The starting design was a 121-residue nanobody that sat against helices and a strand of its target, a dinitrogenase iron-molybdenum cofactor protein from Fusobacterium. All structures and outcomes described here were computed rather than measured, and real binding may differ.

Target sequence: MNNEILRVGFPTNDEVTVEEHFGHCEKFAVFSIKDGEIVNKEILVAPEHAPGVFPRFIADNNINVVITGGMGQRAIDLIKGNGGEVILGAQGNIEDILKIYLEGELYSKGSACAHHHHDHE

Starting design: EVQLVESGGGLVQPGRSLTLSCAASGFTISDYIMTWYRQAPGKQRELVAFIHGGRIFYADSVKGRFTISRDNAKNSIYLQMNSLRPEDTALYYCAAFKWVPGPWWIIKAYWGQGTQVTVSS

Predicted complex (target, then binder):
């Protein structure tokens, strides 16, 4: 896996807004991020709804981060078990959320200071 | 006890300017991604600009016309809106975002009530 590329996925029905429910969408909008910049956008057709299918789809498509309104605990556990990240509480325009997410990632985890919030205390 | 209060909206003619203000209380804005969003009637809320740690973003539709700024001493952000157009007509919201870690990440958001901007001849 190329660790230079971060793939961020959003469940969606209209390719513009994020779905509130991870397992009930027709599509996924997937953005490839390199060096904090969007380098690709693709729309994937969501698989049929069945137990375990959506988390497997996330893994098979190398989606590192899933951003949605809500997600069931079993799906969270499966995604995190495969090394993925889950972000909940998202609503509205996908690209706007993505921009805010990328800004938050930059300052929360990779600032010019130490990696930890408490900075060697 | 947390509050975001927008002000400065109004009715203006196309080509004119307005300055919006957003005063925060109950939290320190420097710890958050501070944003302006807008929502026109019947449309989804859209990101206009954000400021975070000296970094600034503008939506393409406002770039070059709008300027976001921050005053940490007054715990406030501002939006200077120049060369206003009828399509800028919207309810403008101040919002603050922070990523909260836990068993999964949660987007913590505070929202203001909004201030109306109407651009009409």

The binder's CDR3 ran alongside the target strand, with backbone hydrogen bonds from W105 to target V86 and L88, and from I107 to L88. Binder W99 lay against the hydrophobic target residues I87, I100 and Y101. From CDR2, F50, H52 and R55 converged on target E103 in a helix, while framework L47 made a backbone hydrogen bond to target D96.

With H52M, the first swap, the binder was predicted to track the starting design closely. Histidine had hydrogen-bonded to target E103 and touched Y107, whereas methionine rested against G104. Binder I33 and R55 also stopped packing against E103. The contacts did not explain why these losses cost so little, and the start remained the current lead.

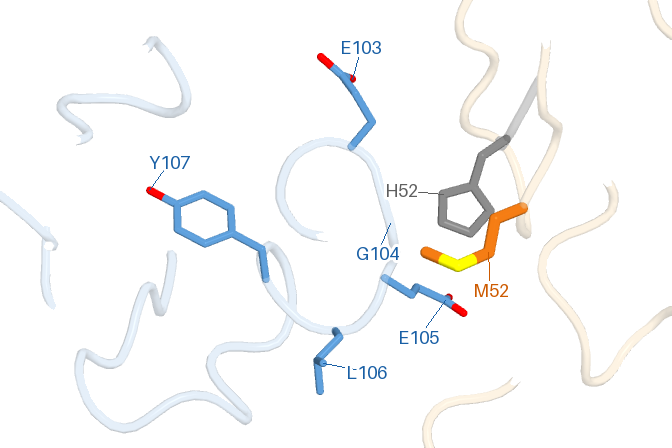
H52M near target E103, G104 and Y107, with the old side chain in gray, the new one in orange and target residues in blue. Each close-up shows one of several predicted models, with close polar atoms joined by dashes; the text counts only contacts that most of the models share.

The model's reading of H52K was a probable loss in affinity. Lysine might seem a natural partner for target E103, but the variant could not be placed reliably. A flexible positive charge was apparently a poor substitute for histidine here, although neutral methionine had been tolerated.

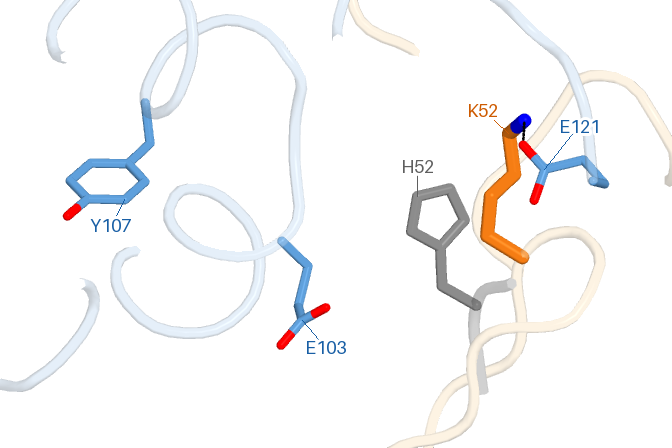
H52K with target E103, Y107 and E121.

What W99F did was boost predicted binding greatly, and it became the current lead. Phenylalanine met the same target residues as tryptophan: I87, I100 and Y101. Elsewhere, binder R55 lost touch with target L106, and binder W105 lost its hydrogen bond to target E85. The smaller ring may have fitted the hydrophobic patch better, though the contacts alone did not account for the gain.

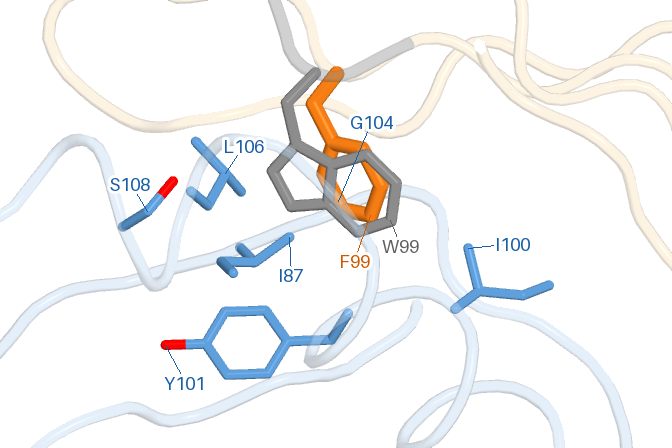
W99F among target I87, I100 and Y101.

In the model's view, I33Y+R55S was a large loss for binding. Binder I33 had only grazed target I100 and G104, while R55 had formed a salt bridge with target E103. The variant had no dependable pose. Added bulk at one position or lost charge at the other could have been responsible.

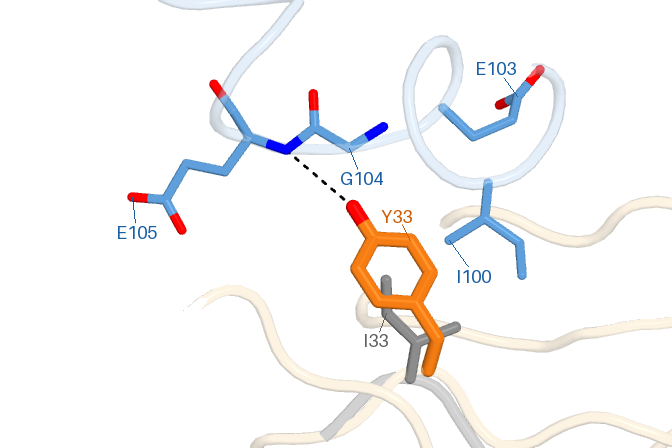
I33Y beside target I100, E103 and G104.

Much weaker binding was computed for F50L+I107E. Leucine kept the ring's contact with target E103 but not K99. Glutamate preserved the backbone bond to target L88 but gave up packing against I87, G89 and A90, a nonpolar surface probably ill suited to a charge. A new contact between binder I33 and target I100 did not compensate, and neither swap could be blamed alone.

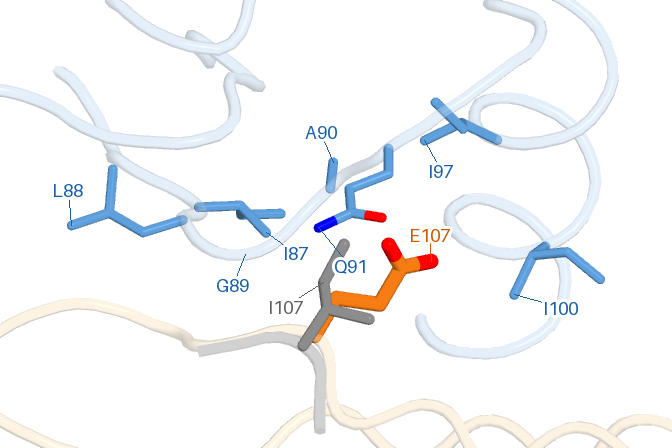
I107E with target I87, L88, G89 and A90.

With W105I included, the binder was expected to outbind the current lead, and the swap was carried forward alongside W99F. Like tryptophan, isoleucine lay against target E85 and I87 and kept the backbone bonds to V86 and L88. The unchanged contacts offered no explanation, but beta-branched residues favor extended backbones, so isoleucine may have steadied the strand pairing.

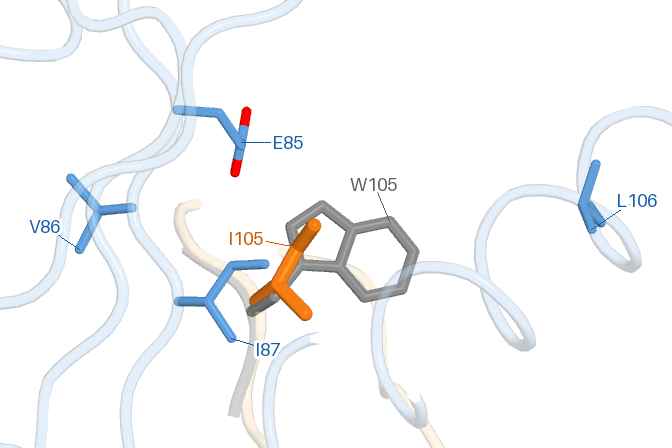
W105I alongside target E85, V86 and I87.

The reading for I33L+F99T was a probable large drop in affinity. Binder I33 had touched target E103, and F99 had covered target I87, I100 and Y101, but no trustworthy arrangement emerged for the variant. Small, polar threonine would plausibly cover that patch poorly, although its effect was not separated from that of I33L.

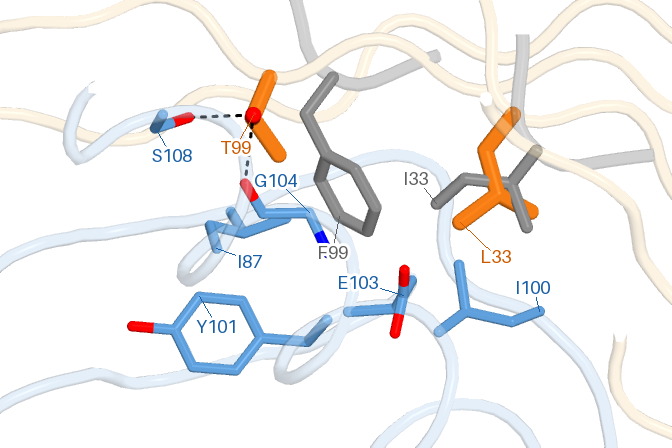
F99T and I33L with target I87, I100, Y101 and E103.

The effect of R55K+I107D was to reduce modelled binding sharply. Lysine still touched target E103, but without arginine's salt bridge. Aspartate merely brushed target L88, losing isoleucine's backbone bond there and its packing against I87, G89 and A90. Binder W104 also left target Q73 and I76, and binder L47 left target K99, suggesting a wider shift of the interface.

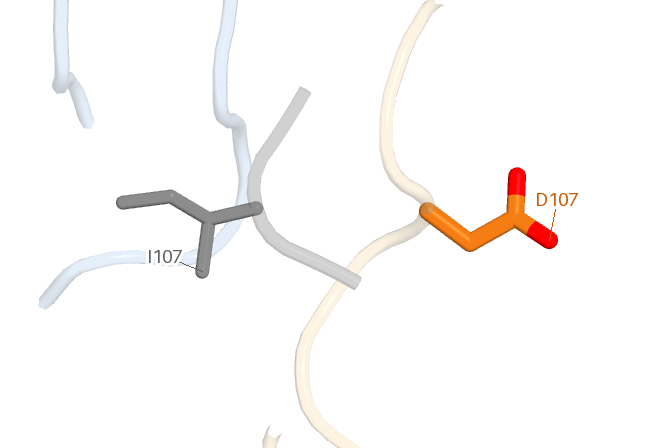
I107D, with the old binder laid onto the new pose and no target residue near enough to draw.

R55K alone was, by the model's account, a loss for binding. This time lysine kept the salt bridge to target E103, but binder residues 33, 52 and 55 no longer packed against that glutamate, and the H52 hydrogen bond disappeared. Arginine's broad guanidinium group may have helped organize this cluster. The milder loss implied that I107D had added to the damage in the preceding trial.

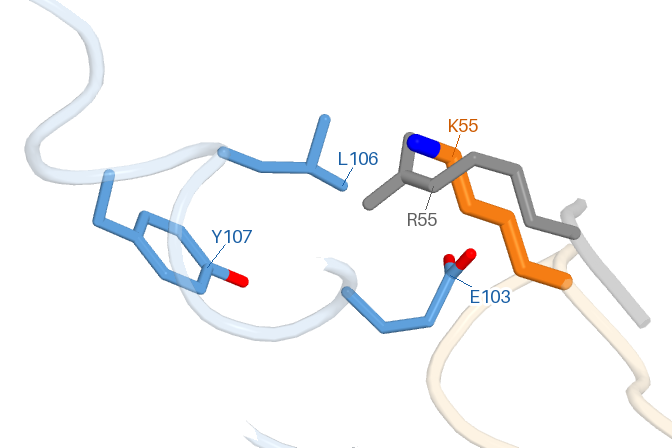
R55K near target E103, L106 and Y107.

Weaker binding was computed for I105E. The backbone bonds to target V86 and L88 survived, as did contact with I87. However, where isoleucine had rested against target E85, the new carboxylate sat close to the like charges of the target's E85 and E105, making repulsion a likely cause. Binder F50 also lost contact with target I100.

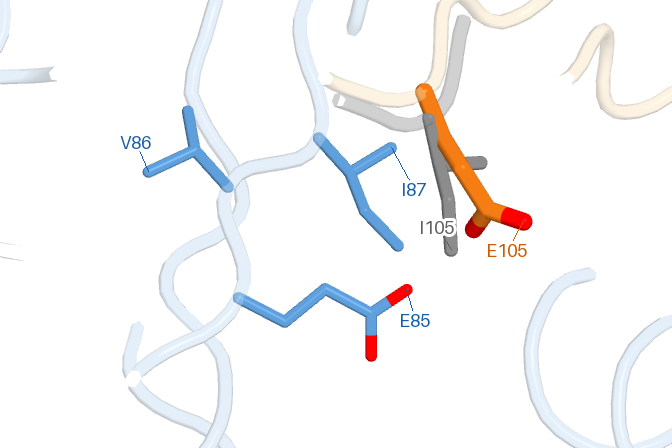
I105E beside target E85, V86 and I87.

Carrying I105Y, the binder was predicted to underperform the current lead. Tyrosine retained isoleucine's contacts and reached target L106, which binder F99 now touched as well. Added contact thus did not explain the result. As with tryptophan, a large aromatic residue may have suited this strand position less well than a compact, branched one.

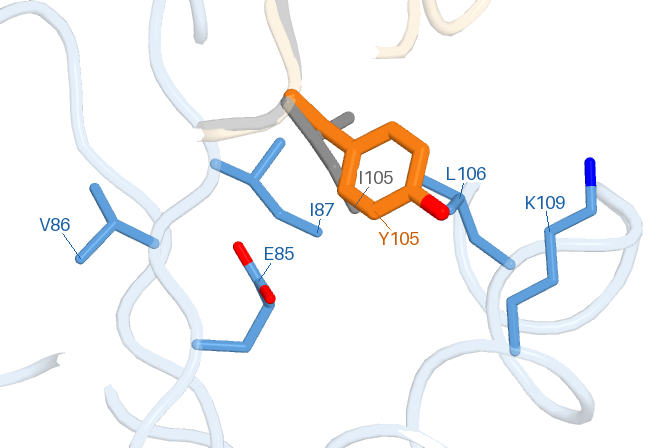
I105Y with target E85, I87 and L106.

The model's verdict on F50K was a probable steep loss in affinity. Phenylalanine had lain across target K99, I100 and E103, and the lysine variant could not be positioned with confidence. The swap removed a flat hydrophobic surface and could have brought a positive charge near K99, either of which might have outweighed any attraction to E103.

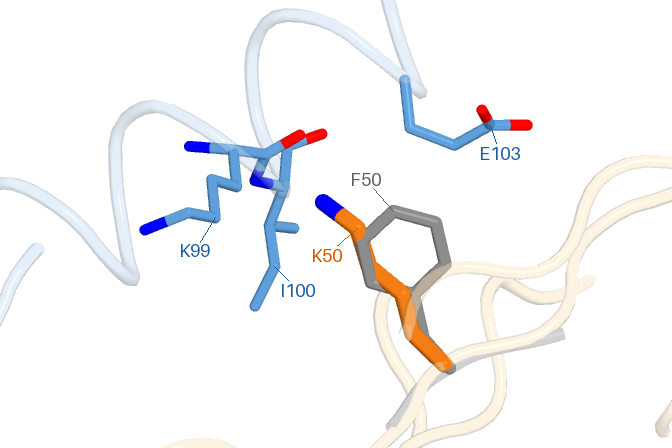
F50K laid onto the earlier design's pose, with target K99, I100 and E103.

What F57Y+I107L did was strengthen predicted binding, and both swaps entered the current lead. Tyrosine lay against target K99 as phenylalanine had. Leucine kept the backbone bond to target L88 and the contact with A90, but no longer packed against I87 or G89. These contacts gave no clear reason for the gain, and the credit could not be assigned to either swap.

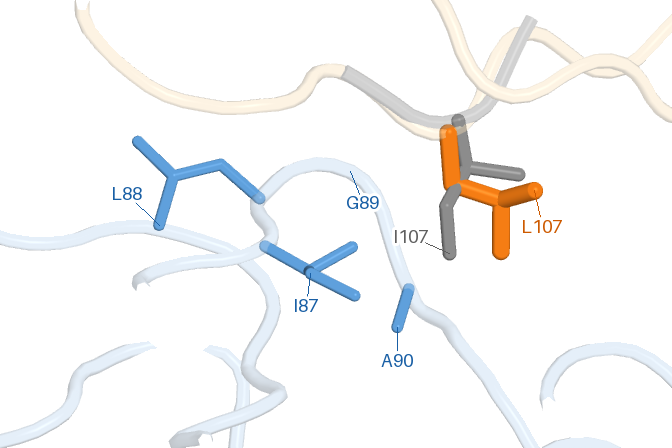
I107L along target I87, L88, G89 and A90.

As the model saw it, I106M made no real difference to binding. Isoleucine had scarcely reached target L88, and methionine settled against it, while binder W104 lost contact with target Q73. The changes may have offset each other, and the swap was not kept.

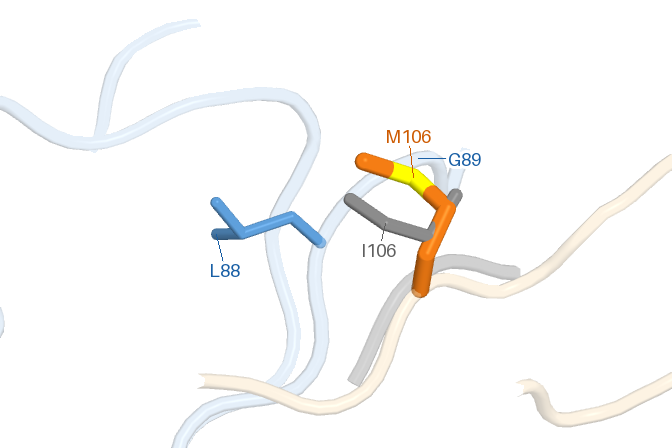
I106M near target L88 and G89.

For F97Q+L107I, the computation gave weaker binding. Binder F97 had pressed against target I100, which glutamine only skimmed. Restoring isoleucine at binder position 107 recovered the contacts with target I87 and G89. Loss of hydrophobic cover over I100 was a plausible cause, but the reversal also undid part of an earlier favorable pair and may have contributed.

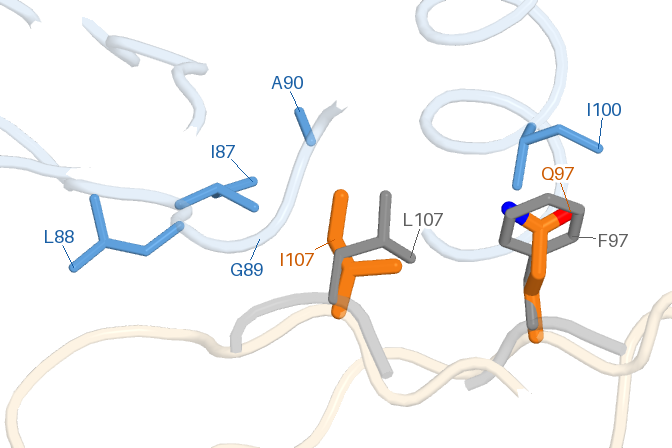
L107I and F97Q with target I87, G89, A90 and I100.

With F99I+P103G, the binder was expected to fall far short of the current lead. Isoleucine touched target Y101 and G104 but, unlike phenylalanine, missed I87 and I100. Glycine kept proline's backbone bond to target K80. Nearby, target V86 lost its contact with binder W104 and its backbone bond with I105, although binder I106 gained contact with target L88. Both a missing ring and a more flexible loop could have mattered.

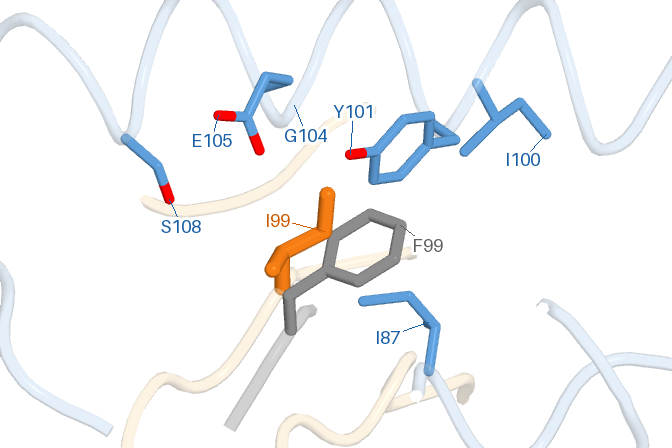
F99I among target I87, I100, Y101 and G104.

The reading for T35W was a probable large loss in affinity. Threonine had hardly touched target I100, whereas tryptophan packed against both K99 and I100. Binder L47 lost its backbone bond and packing with target D96, which instead formed a salt bridge with binder R45. The bulky ring seemed to have pushed the framework out of its former seat.

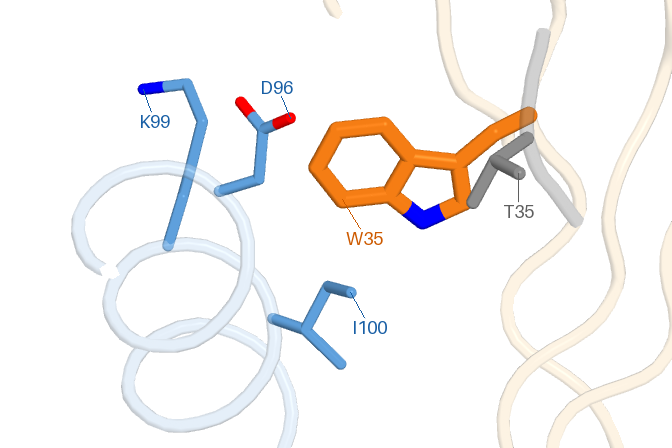
T35W facing target D96, K99 and I100.

Tried again on the current lead, R55K once more reduced predicted binding. Arginine had formed a salt bridge with target E103 and lain against E103, L106 and Y107, whereas lysine kept only the packing against E103. Since lysine fell short both with and without a salt bridge, arginine's shape and reach probably mattered beyond its charge.

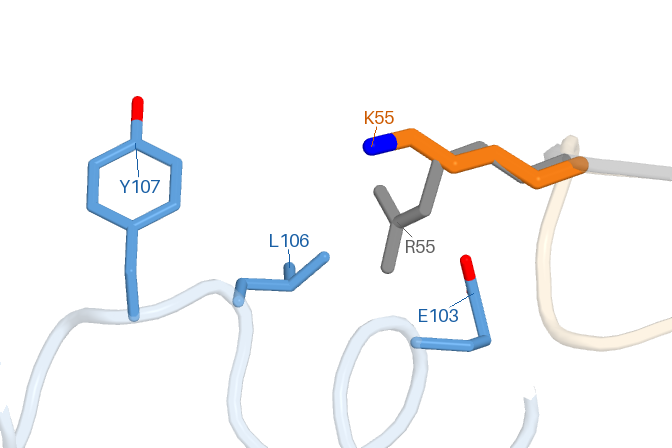
R55K with target E103, L106 and Y107.

The best design overall was therefore F57Y+W99F+W105I+I107L. It had a confidently modelled interface and was predicted to bind far better than the start.

Final design: EVQLVESGGGLVQPGRSLTLSCAASGFTISDYIMTWYRQAPGKQRELVAFIHGGRIYYADSVKGRFTISRDNAKNSIYLQMNSLRPEDTALYYCAAFKFVPGPWIILKAYWGQGTQVTVSS

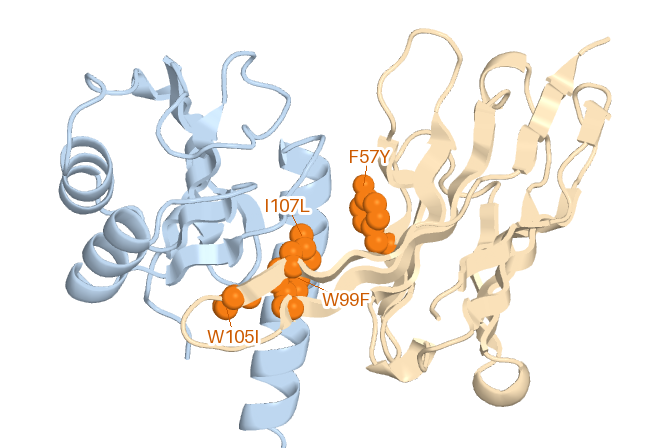
The whole final complex, with the target in pale blue, the binder in pale orange and side chains that differ from the start as orange spheres.

Taken together, the predictions favored a binder that paired its CDR3 backbone with target V86 and L88 and covered the hydrophobic patch of I87, I100 and Y101. Phenylalanine at binder position 99 gave the largest gain from a single swap, and isoleucine at 105 outranked tryptophan, tyrosine and glutamate. Position 107 appeared to suit an aliphatic side chain, with leucine favored in combination with Y57. Along the target helix, the preferred designs kept binder F50 and F97 as aromatic cover, L47 against target D96, and R55 on target E103. Methionine was tolerated at binder positions 52 and 106, without benefit.

The predictions disfavored lysine at binder positions 50, 52 and 55, despite the nearby target glutamate, as well as glutamate at 105 and tryptophan at 35. Acidic residues at 107 and removal of the rings at 97 or 99 also appeared unfavorable, although that evidence came only from paired swaps.